Side-chain substitutions in a minibinder against ArsR

The target was the regulatory protein ArsR from Pseudomonadota, possibly a single domain of it. Its binding site combined helices bearing leucine, methionine and alanine side chains with nearby loops and polar residues, including an arginine and histidines.

Target sequence: MFQALGDPERLRLMIRLSEQEICVSELAELAQEQLTTVSARLKSLYAARLVKRRRQAKHVFYSIADDHVLQMIRGAVAHAAEPNSPHAHAH

Starting sequence of the 69-residue binder: ESLLDRIERLYEKIKASGKHSESALEEIRKELEFIKENADNTELLEIVFSLFQLIIEAAEKAEEEEESQ

In silico complex, binder last:
């Protein structure tokens, strides 16, 4: 149940990056994880060309590298939140 | 069974759930075509697998809430 997703932390990181460009220190704060742990995930994603990075002063910022990947992530999140279930308003 | 085969099976499960519009299913199917063209990118395939699991898990949680009535 808790582990129903394959690599949930990697997915969460990609979802966050689909919403905006974020620096590594802020990503670590959002995930409530050590900076080294988040940096290792970002390095793996960067090597796979799923994210890109730029430096600004002492900060490294990450974003989704490919527009198709970006739209795929945004679409999947939207489909998971699909509001047209007949019971979506059962409050 | 390859990771791509597993992803295709998850798509069939999403389609069979009956919880998604035809336009949503078409968008998801286009994602399958994209990953087939990029099947050598294992990190991409793992992300897609997790995204499809997210869609399925959300639909299952909605059903659990309905059944608890």

All structures and effects on binding described here were computed predictions, and none was measured.

Initially, binder helix 2 lay against target His68, Met72 and His79, while helix 3 ran from target Arg10 past Leu11 to Ala80. Each mutant was made from, and compared with, the best design so far, called the working design. Substitutions always refer to the binder.

Once E43V/F49Y was introduced, binding was expected to fall far below that of the working design. Binder Glu43, in helix 3, had formed a salt bridge with target Arg10 and a hydrogen bond with target Ser44, and valine can form neither. Binder Phe49 had no consistent contact. Loss of the carboxylate was thus a plausible cause, although the mutant could not be placed reliably on the target.

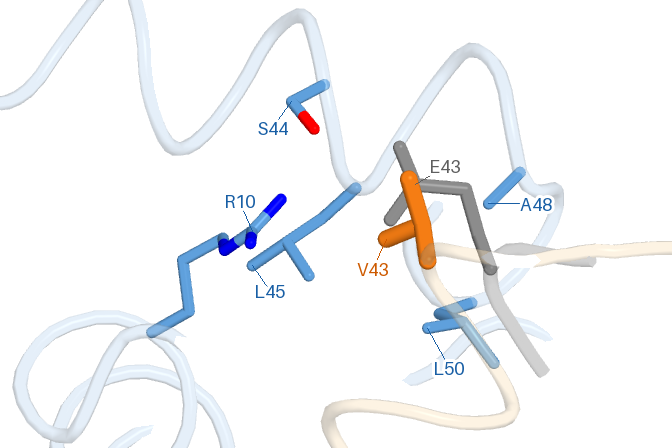
E43V beside target Arg10, Ser44 and Ala48, with the old side chain gray, the new one orange and target residues blue. In every panel, a dashed line is a polar contact in that particular model; the text follows the consensus of the predictions, so the two can differ.

For A24E/E27D/N41S, the computed verdict was strongly detrimental. Binder Ala24 and Glu27 had rested against target His79, the glutamate also hydrogen bonding to it, and the binder's loop residue Asn41 had bonded to the backbone of target Ala48. Shortening two hydrogen-bonding side chains while enlarging the alanine may have disturbed both regions, but no dependable complex emerged to show this.

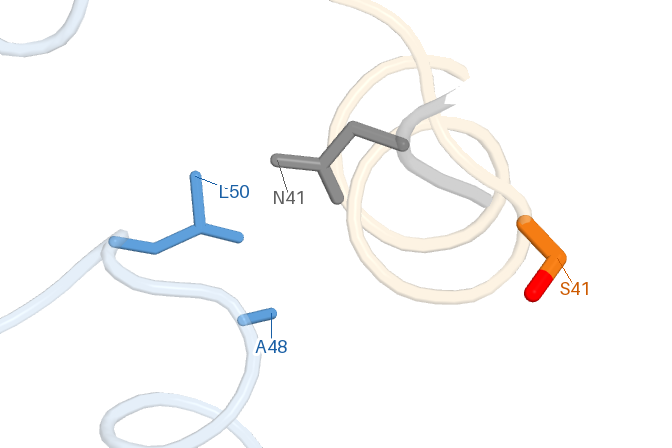
N41S near target Ala48 and Leu50, with the mutant superimposed on the earlier design's pose.

Relative to the working design, E43V/I47V weakened the predicted association. Binder Glu43 and Ile47 had both engaged target Arg10, one by charge and the other by packing. The binder now adopted a different pose in which neither valine kept a regular contact, suggesting that the original pair helped to position helix 3.

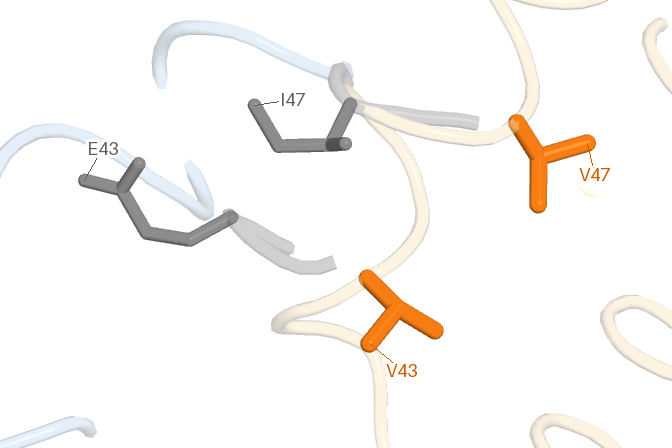
E43V/I47V, with the earlier binder superimposed on the mutant's pose.

With E27D/I47V, the modelled association seemed to deteriorate sharply. Each substitution removed one carbon, from binder side chains that had reached target His79 and Arg10, respectively. The mutant's placement was uncertain, so the loss could not be traced to either contact.

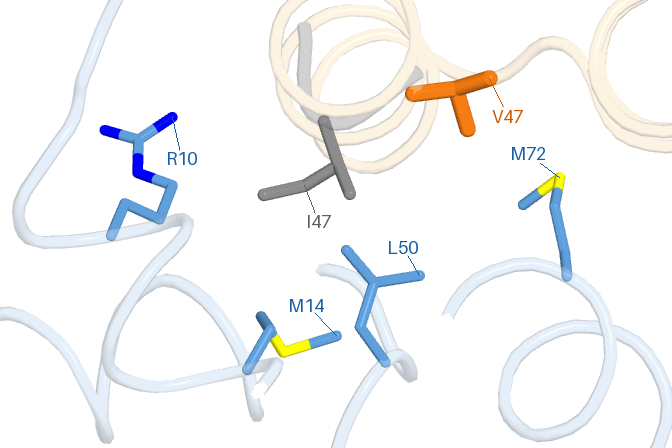
I47V near target Arg10, Met14, Leu50 and Met72, with the mutant superimposed on the earlier design's pose.

The N41Y/L51M mutant was predicted to bind much less avidly than the working design. Tyrosine may have been too large to reproduce the hydrogen bond from binder Asn41 to the target backbone. Methionine lengthened the binder side chain at position 51, where leucine had sat among target Leu11, Ile73 and Ala76. Either change could have caused crowding, but there was no trustworthy structure to inspect.

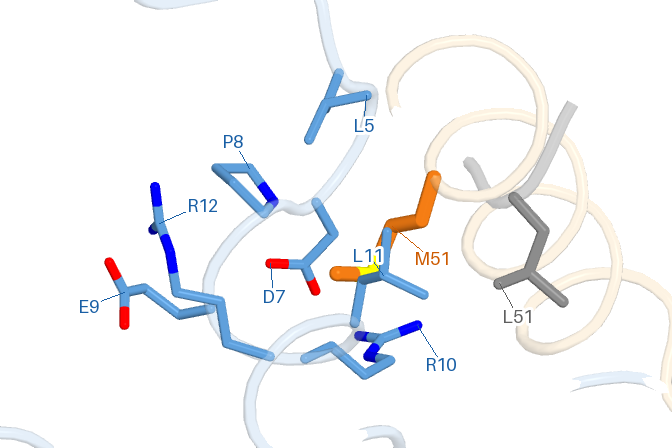
L51M near target Pro8, Arg10 and Leu11, with the mutant superimposed on the earlier design's pose.

Once E27K/E46H/E57Q was made, binding was expected to decrease. On the binder, Lys27 lost the hydrogen bond to target His79, Ala24 lost its packing against the same residue, and His46 only grazed target Arg10, with which glutamate had formed a salt bridge. Binder position 57 had no lasting contact before or after. Removing acidic partners from the target's histidine and arginine was a reasonable explanation.

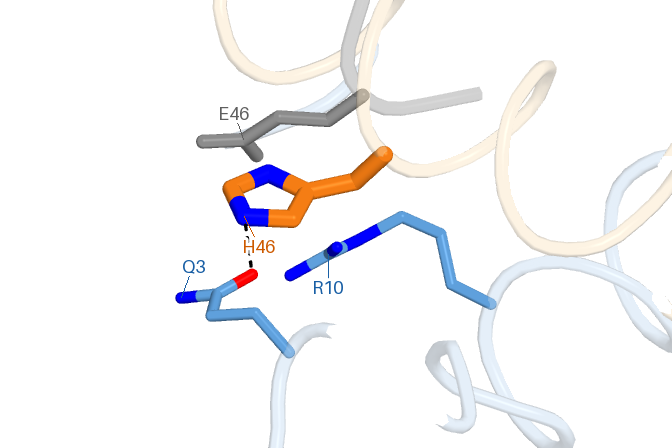
E46H with target Gln3 and Arg10.

The computed verdict on E31D/L51A was beneficial, and this mutant became the working design. Binder Asp31 still lay against target Met72, whereas Ala51 only brushed target Leu11 and Ala76. Elsewhere, binder Lys19 gained packing against target Pro83, and binder His20 a hydrogen bond to the backbone of target His79. The smaller side chains may have let the binder settle so that this loop could engage, although neither substitution was tested alone.

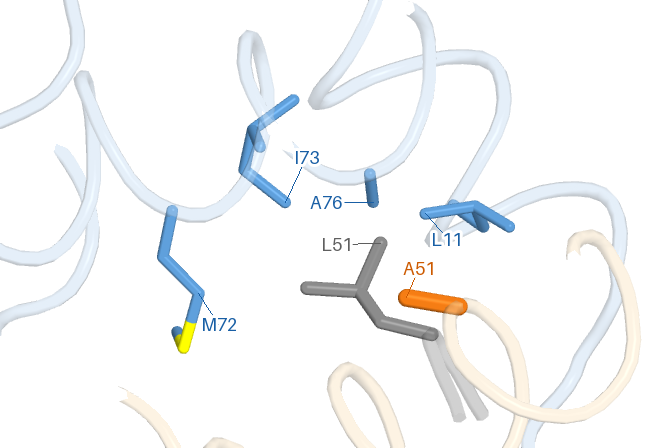
L51A among target Leu11, Met72, Ile73 and Ala76.

Relative to the new working design, F49Y/I55V left the predicted association essentially unaltered, and it was not retained. Binder Phe49 by now touched target Leu5, and tyrosine did likewise. Binder Val55, like isoleucine, covered target Ala76, His79 and Ala80. Both conservative replacements apparently preserved the packing.

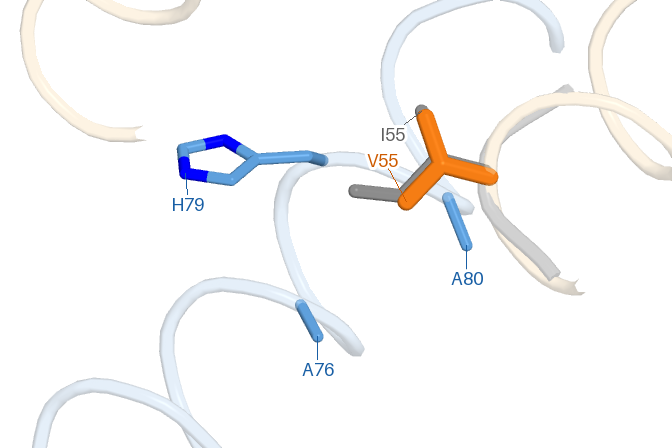
I55V against target Ala76, His79 and Ala80.

With I28F/F34V, the modelled association seemed to deteriorate greatly, and no reliable arrangement was found. In binder helix 2, Ile28 had contacted target His79, and Phe34 had covered target His68 and Val69. Adding a ring at the first position may have caused crowding, while removing one at the second may have left a gap.

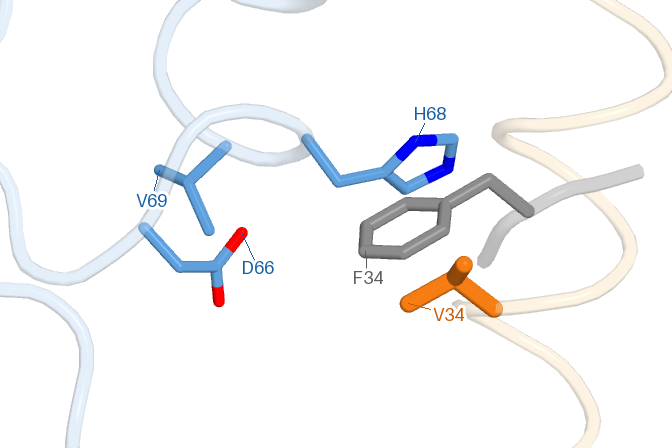
F34V near target Asp66, His68 and Val69.

The E27D/L54M mutant was predicted to bind more avidly and became the working design. Binder Asp27 stayed against target His79 but gave up the hydrogen bond. Binder Met54 kept leucine's contacts with target Leu11 and Ala80 and added Ala76 and Val77. Its flexible, unbranched chain probably suited this nonpolar patch, though its effect was not isolated. E27D, present in two earlier unfavorable mutants, was evidently acceptable in this setting.

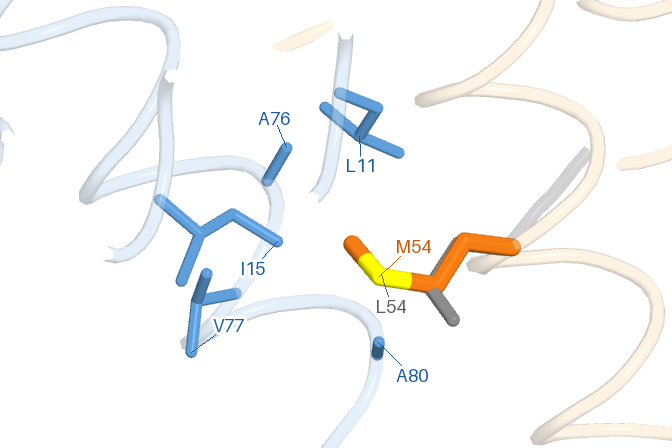
L54M among target Leu11, Ile15, Ala76, Val77 and Ala80.

Once D31V/E43A/I55S was introduced, binding was expected to drop steeply. Binder Val31 extended its packing from target Met72 to Gly75 and Ala76. However, binder Ala43 lost the polar bonds to target Arg10 and Ser44, and binder Ser55 retained only target Ala80. Binder Glu46 also approached the like-charged target Asp7, and the binder loop left target Pro83. These costs apparently outweighed the added nonpolar contact.

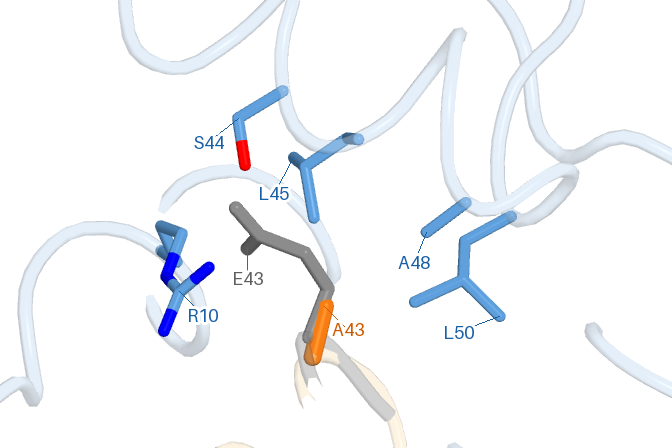
E43A beside target Arg10, Ser44, Ala48 and Leu50.

For H20L/I55V, the computed verdict was detrimental. Binder Leu20 touched target Glu82 as well as Pro83, and binder Val55 kept the same partners, but binder Leu3 lost contact with target Leu5. Placing a nonpolar leucine beside a carboxylate may have been unfavorable, although a contribution from I55V could not be excluded.

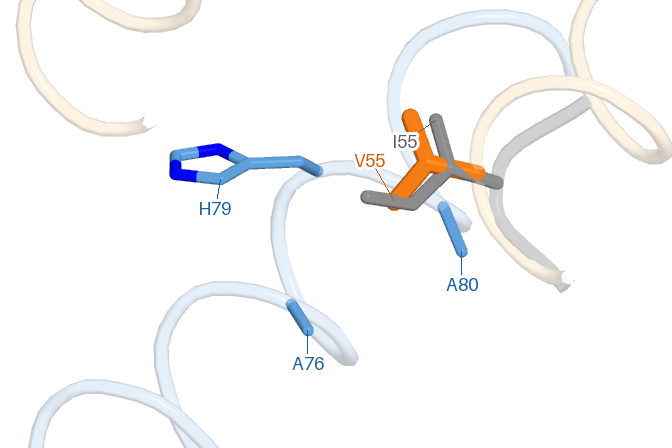
I55V with target Ala76, His79 and Ala80.

Relative to the working design, A24S/S50H greatly weakened the predicted association. Binder Ser24 exchanged alanine's packing against target His79 for a hydrogen bond to target Glu82. Binder His50 reached target Pro8 in addition to Leu11, while binder Lys19 lost target Pro83. The bulkier histidine may have shifted helix 3, but the contacts did not clearly explain so large a loss.

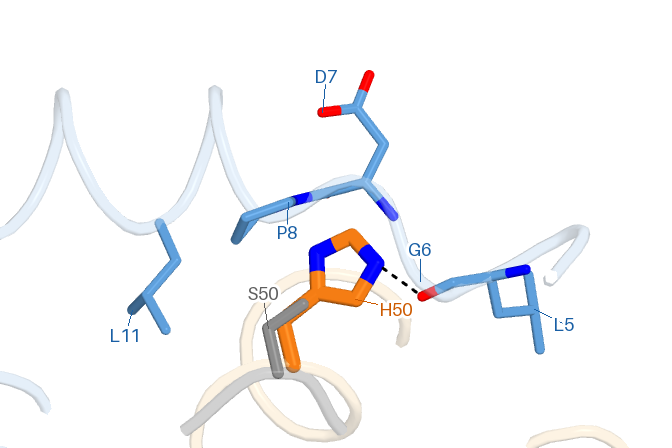
S50H near target Asp7, Pro8 and Leu11.

With L3T/I55V, the modelled association seemed to deteriorate severely. In binder helix 1, the shorter, more polar Thr3 no longer held leucine's contact with target Leu5, while binder Val55 again kept its partners. These modest changes left the size of the effect unexplained.

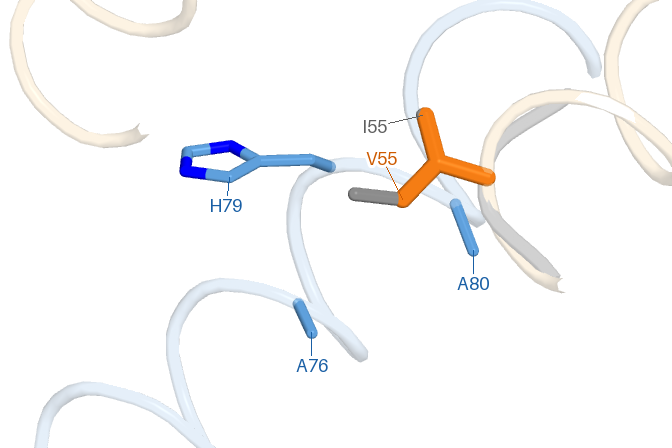
I55V beside target Ala76, His79 and Ala80.

The L3T/A24S/V48M mutant was predicted to bind more avidly and was adopted as the working design. Binder Thr3 only skimmed target Leu5, binder Ser24 hydrogen bonded to target Glu82, and binder Met48 took over valine's contact with target Met72. Two pliable methionines may have fitted together more closely, but V48M was never examined alone. L3T and A24S had each appeared in a strongly unfavorable mutant, which showed how little a combined result may reveal about one component.

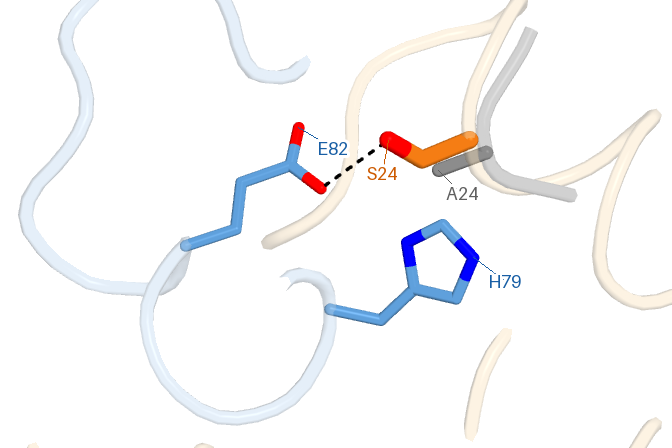
A24S with target His79 and Glu82.

Once E43I/E46S/I55Y was made, binding was expected to decrease greatly. Binder Ile43 touched target Ser44 and Ala48 but lacked glutamate's salt bridge and hydrogen bond. Binder Ser46 gained a backbone hydrogen bond with target Asp7, and Tyr55 kept isoleucine's partners. Binder Ile47 and Met54 lost target Met14 and Val77, respectively, suggesting that helix 3 sat less well despite new contacts along helix 2.

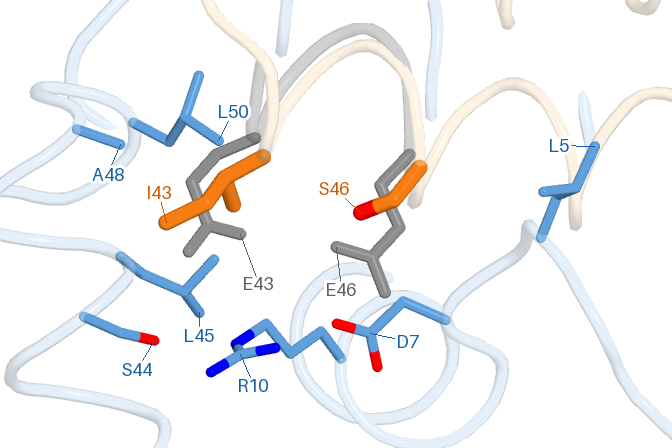
E43I/E46S near target Asp7, Arg10, Ser44 and Ala48.

The computed verdict on D31A/F34S/E46Y was strongly detrimental, with no well-defined complex. Binder Asp31 and Phe34 had both lain against target Met72, the ring also meeting target His68, and alanine and serine offered much less surface. Tyrosine meanwhile added bulk where binder Glu46 had lightly touched target Asp7 and Arg10. Lost packing, crowding or both could have been responsible.

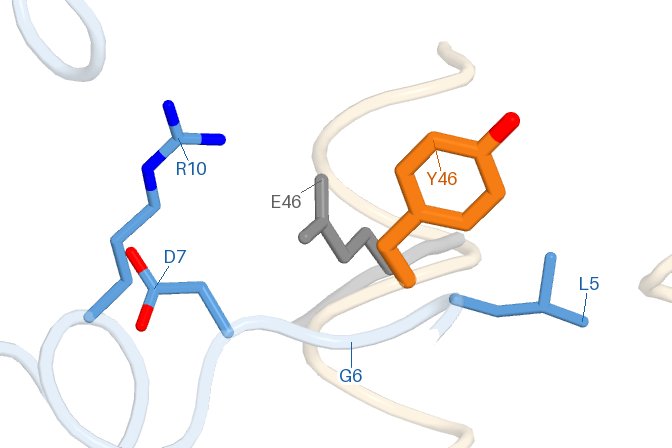
E46Y near target Leu5, Gly6, Asp7 and Arg10.

Relative to the working design, K19E/S21A/S50P severely weakened the predicted association. In the binder loop, Glu19 lost lysine's contact with target Pro83, and Ala21 lost serine's hydrogen bonding to target Glu82. Binder Pro50 scarcely reached target Leu11, against which serine had rested. Because proline lacks a backbone amide hydrogen, it may also have distorted helix 3.

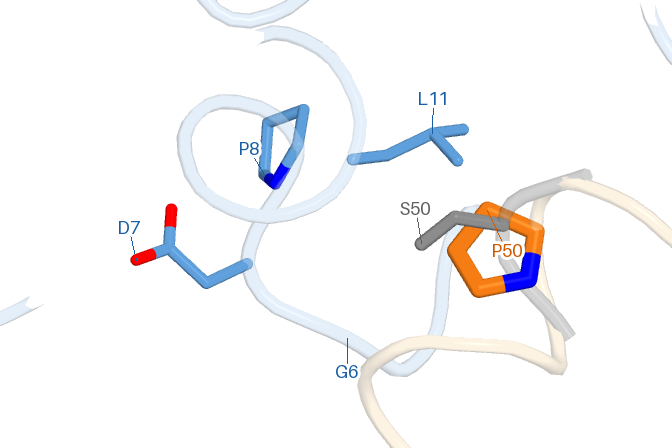
S50P near target Gly6, Asp7, Pro8 and Leu11.

The best design overall carried L3T/A24S/E27D/E31D/V48M/L51A/L54M. It was predicted to bind far better than the starting design, and its interface was modelled with confidence.

Final sequence: ESTLDRIERLYEKIKASGKHSESSLEDIRKDLEFIKENADNTELLEIMFSAFQMIIEAAEKAEEEEESQ

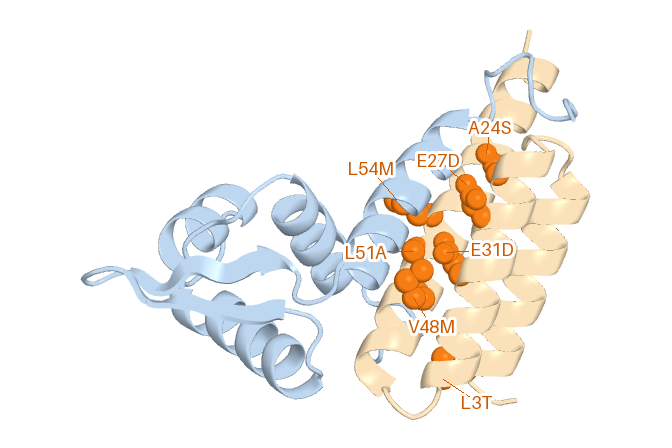
The final complex, with the target pale blue, the binder pale orange and side chains that differ from the start shown as orange spheres.

Taken together, the predictions favored a nonpolar center held between polar contacts. In the center, they favored a small binder Ala51 and a flexible Met54 by target Leu11, binder Met48 against target Met72, and binder Ile55 over target Ala76, His79 and Ala80. Valine at binder position 55 kept those contacts but never appeared in an improved mutant. Binder Ile28, Phe34 and Ile47 supplied further packing, and the short Asp27 and Asp31 sufficed against target His79 and Met72.

At one end, the predictions favored an acidic binder Glu43 facing target Arg10 and Ser44, with binder Asn41 bonding to the target backbone. At the other, they favored the polar binder residues Lys19, His20, Ser21 and Ser24 around target Glu82 and Pro83. They disfavored every combination that replaced binder Glu43, Asn41 or Glu46, reduced the size of binder Phe34 or Ile47, or put histidine or proline in place of binder Ser50. Because substitutions always came in groups, each of these preferences remained an inference.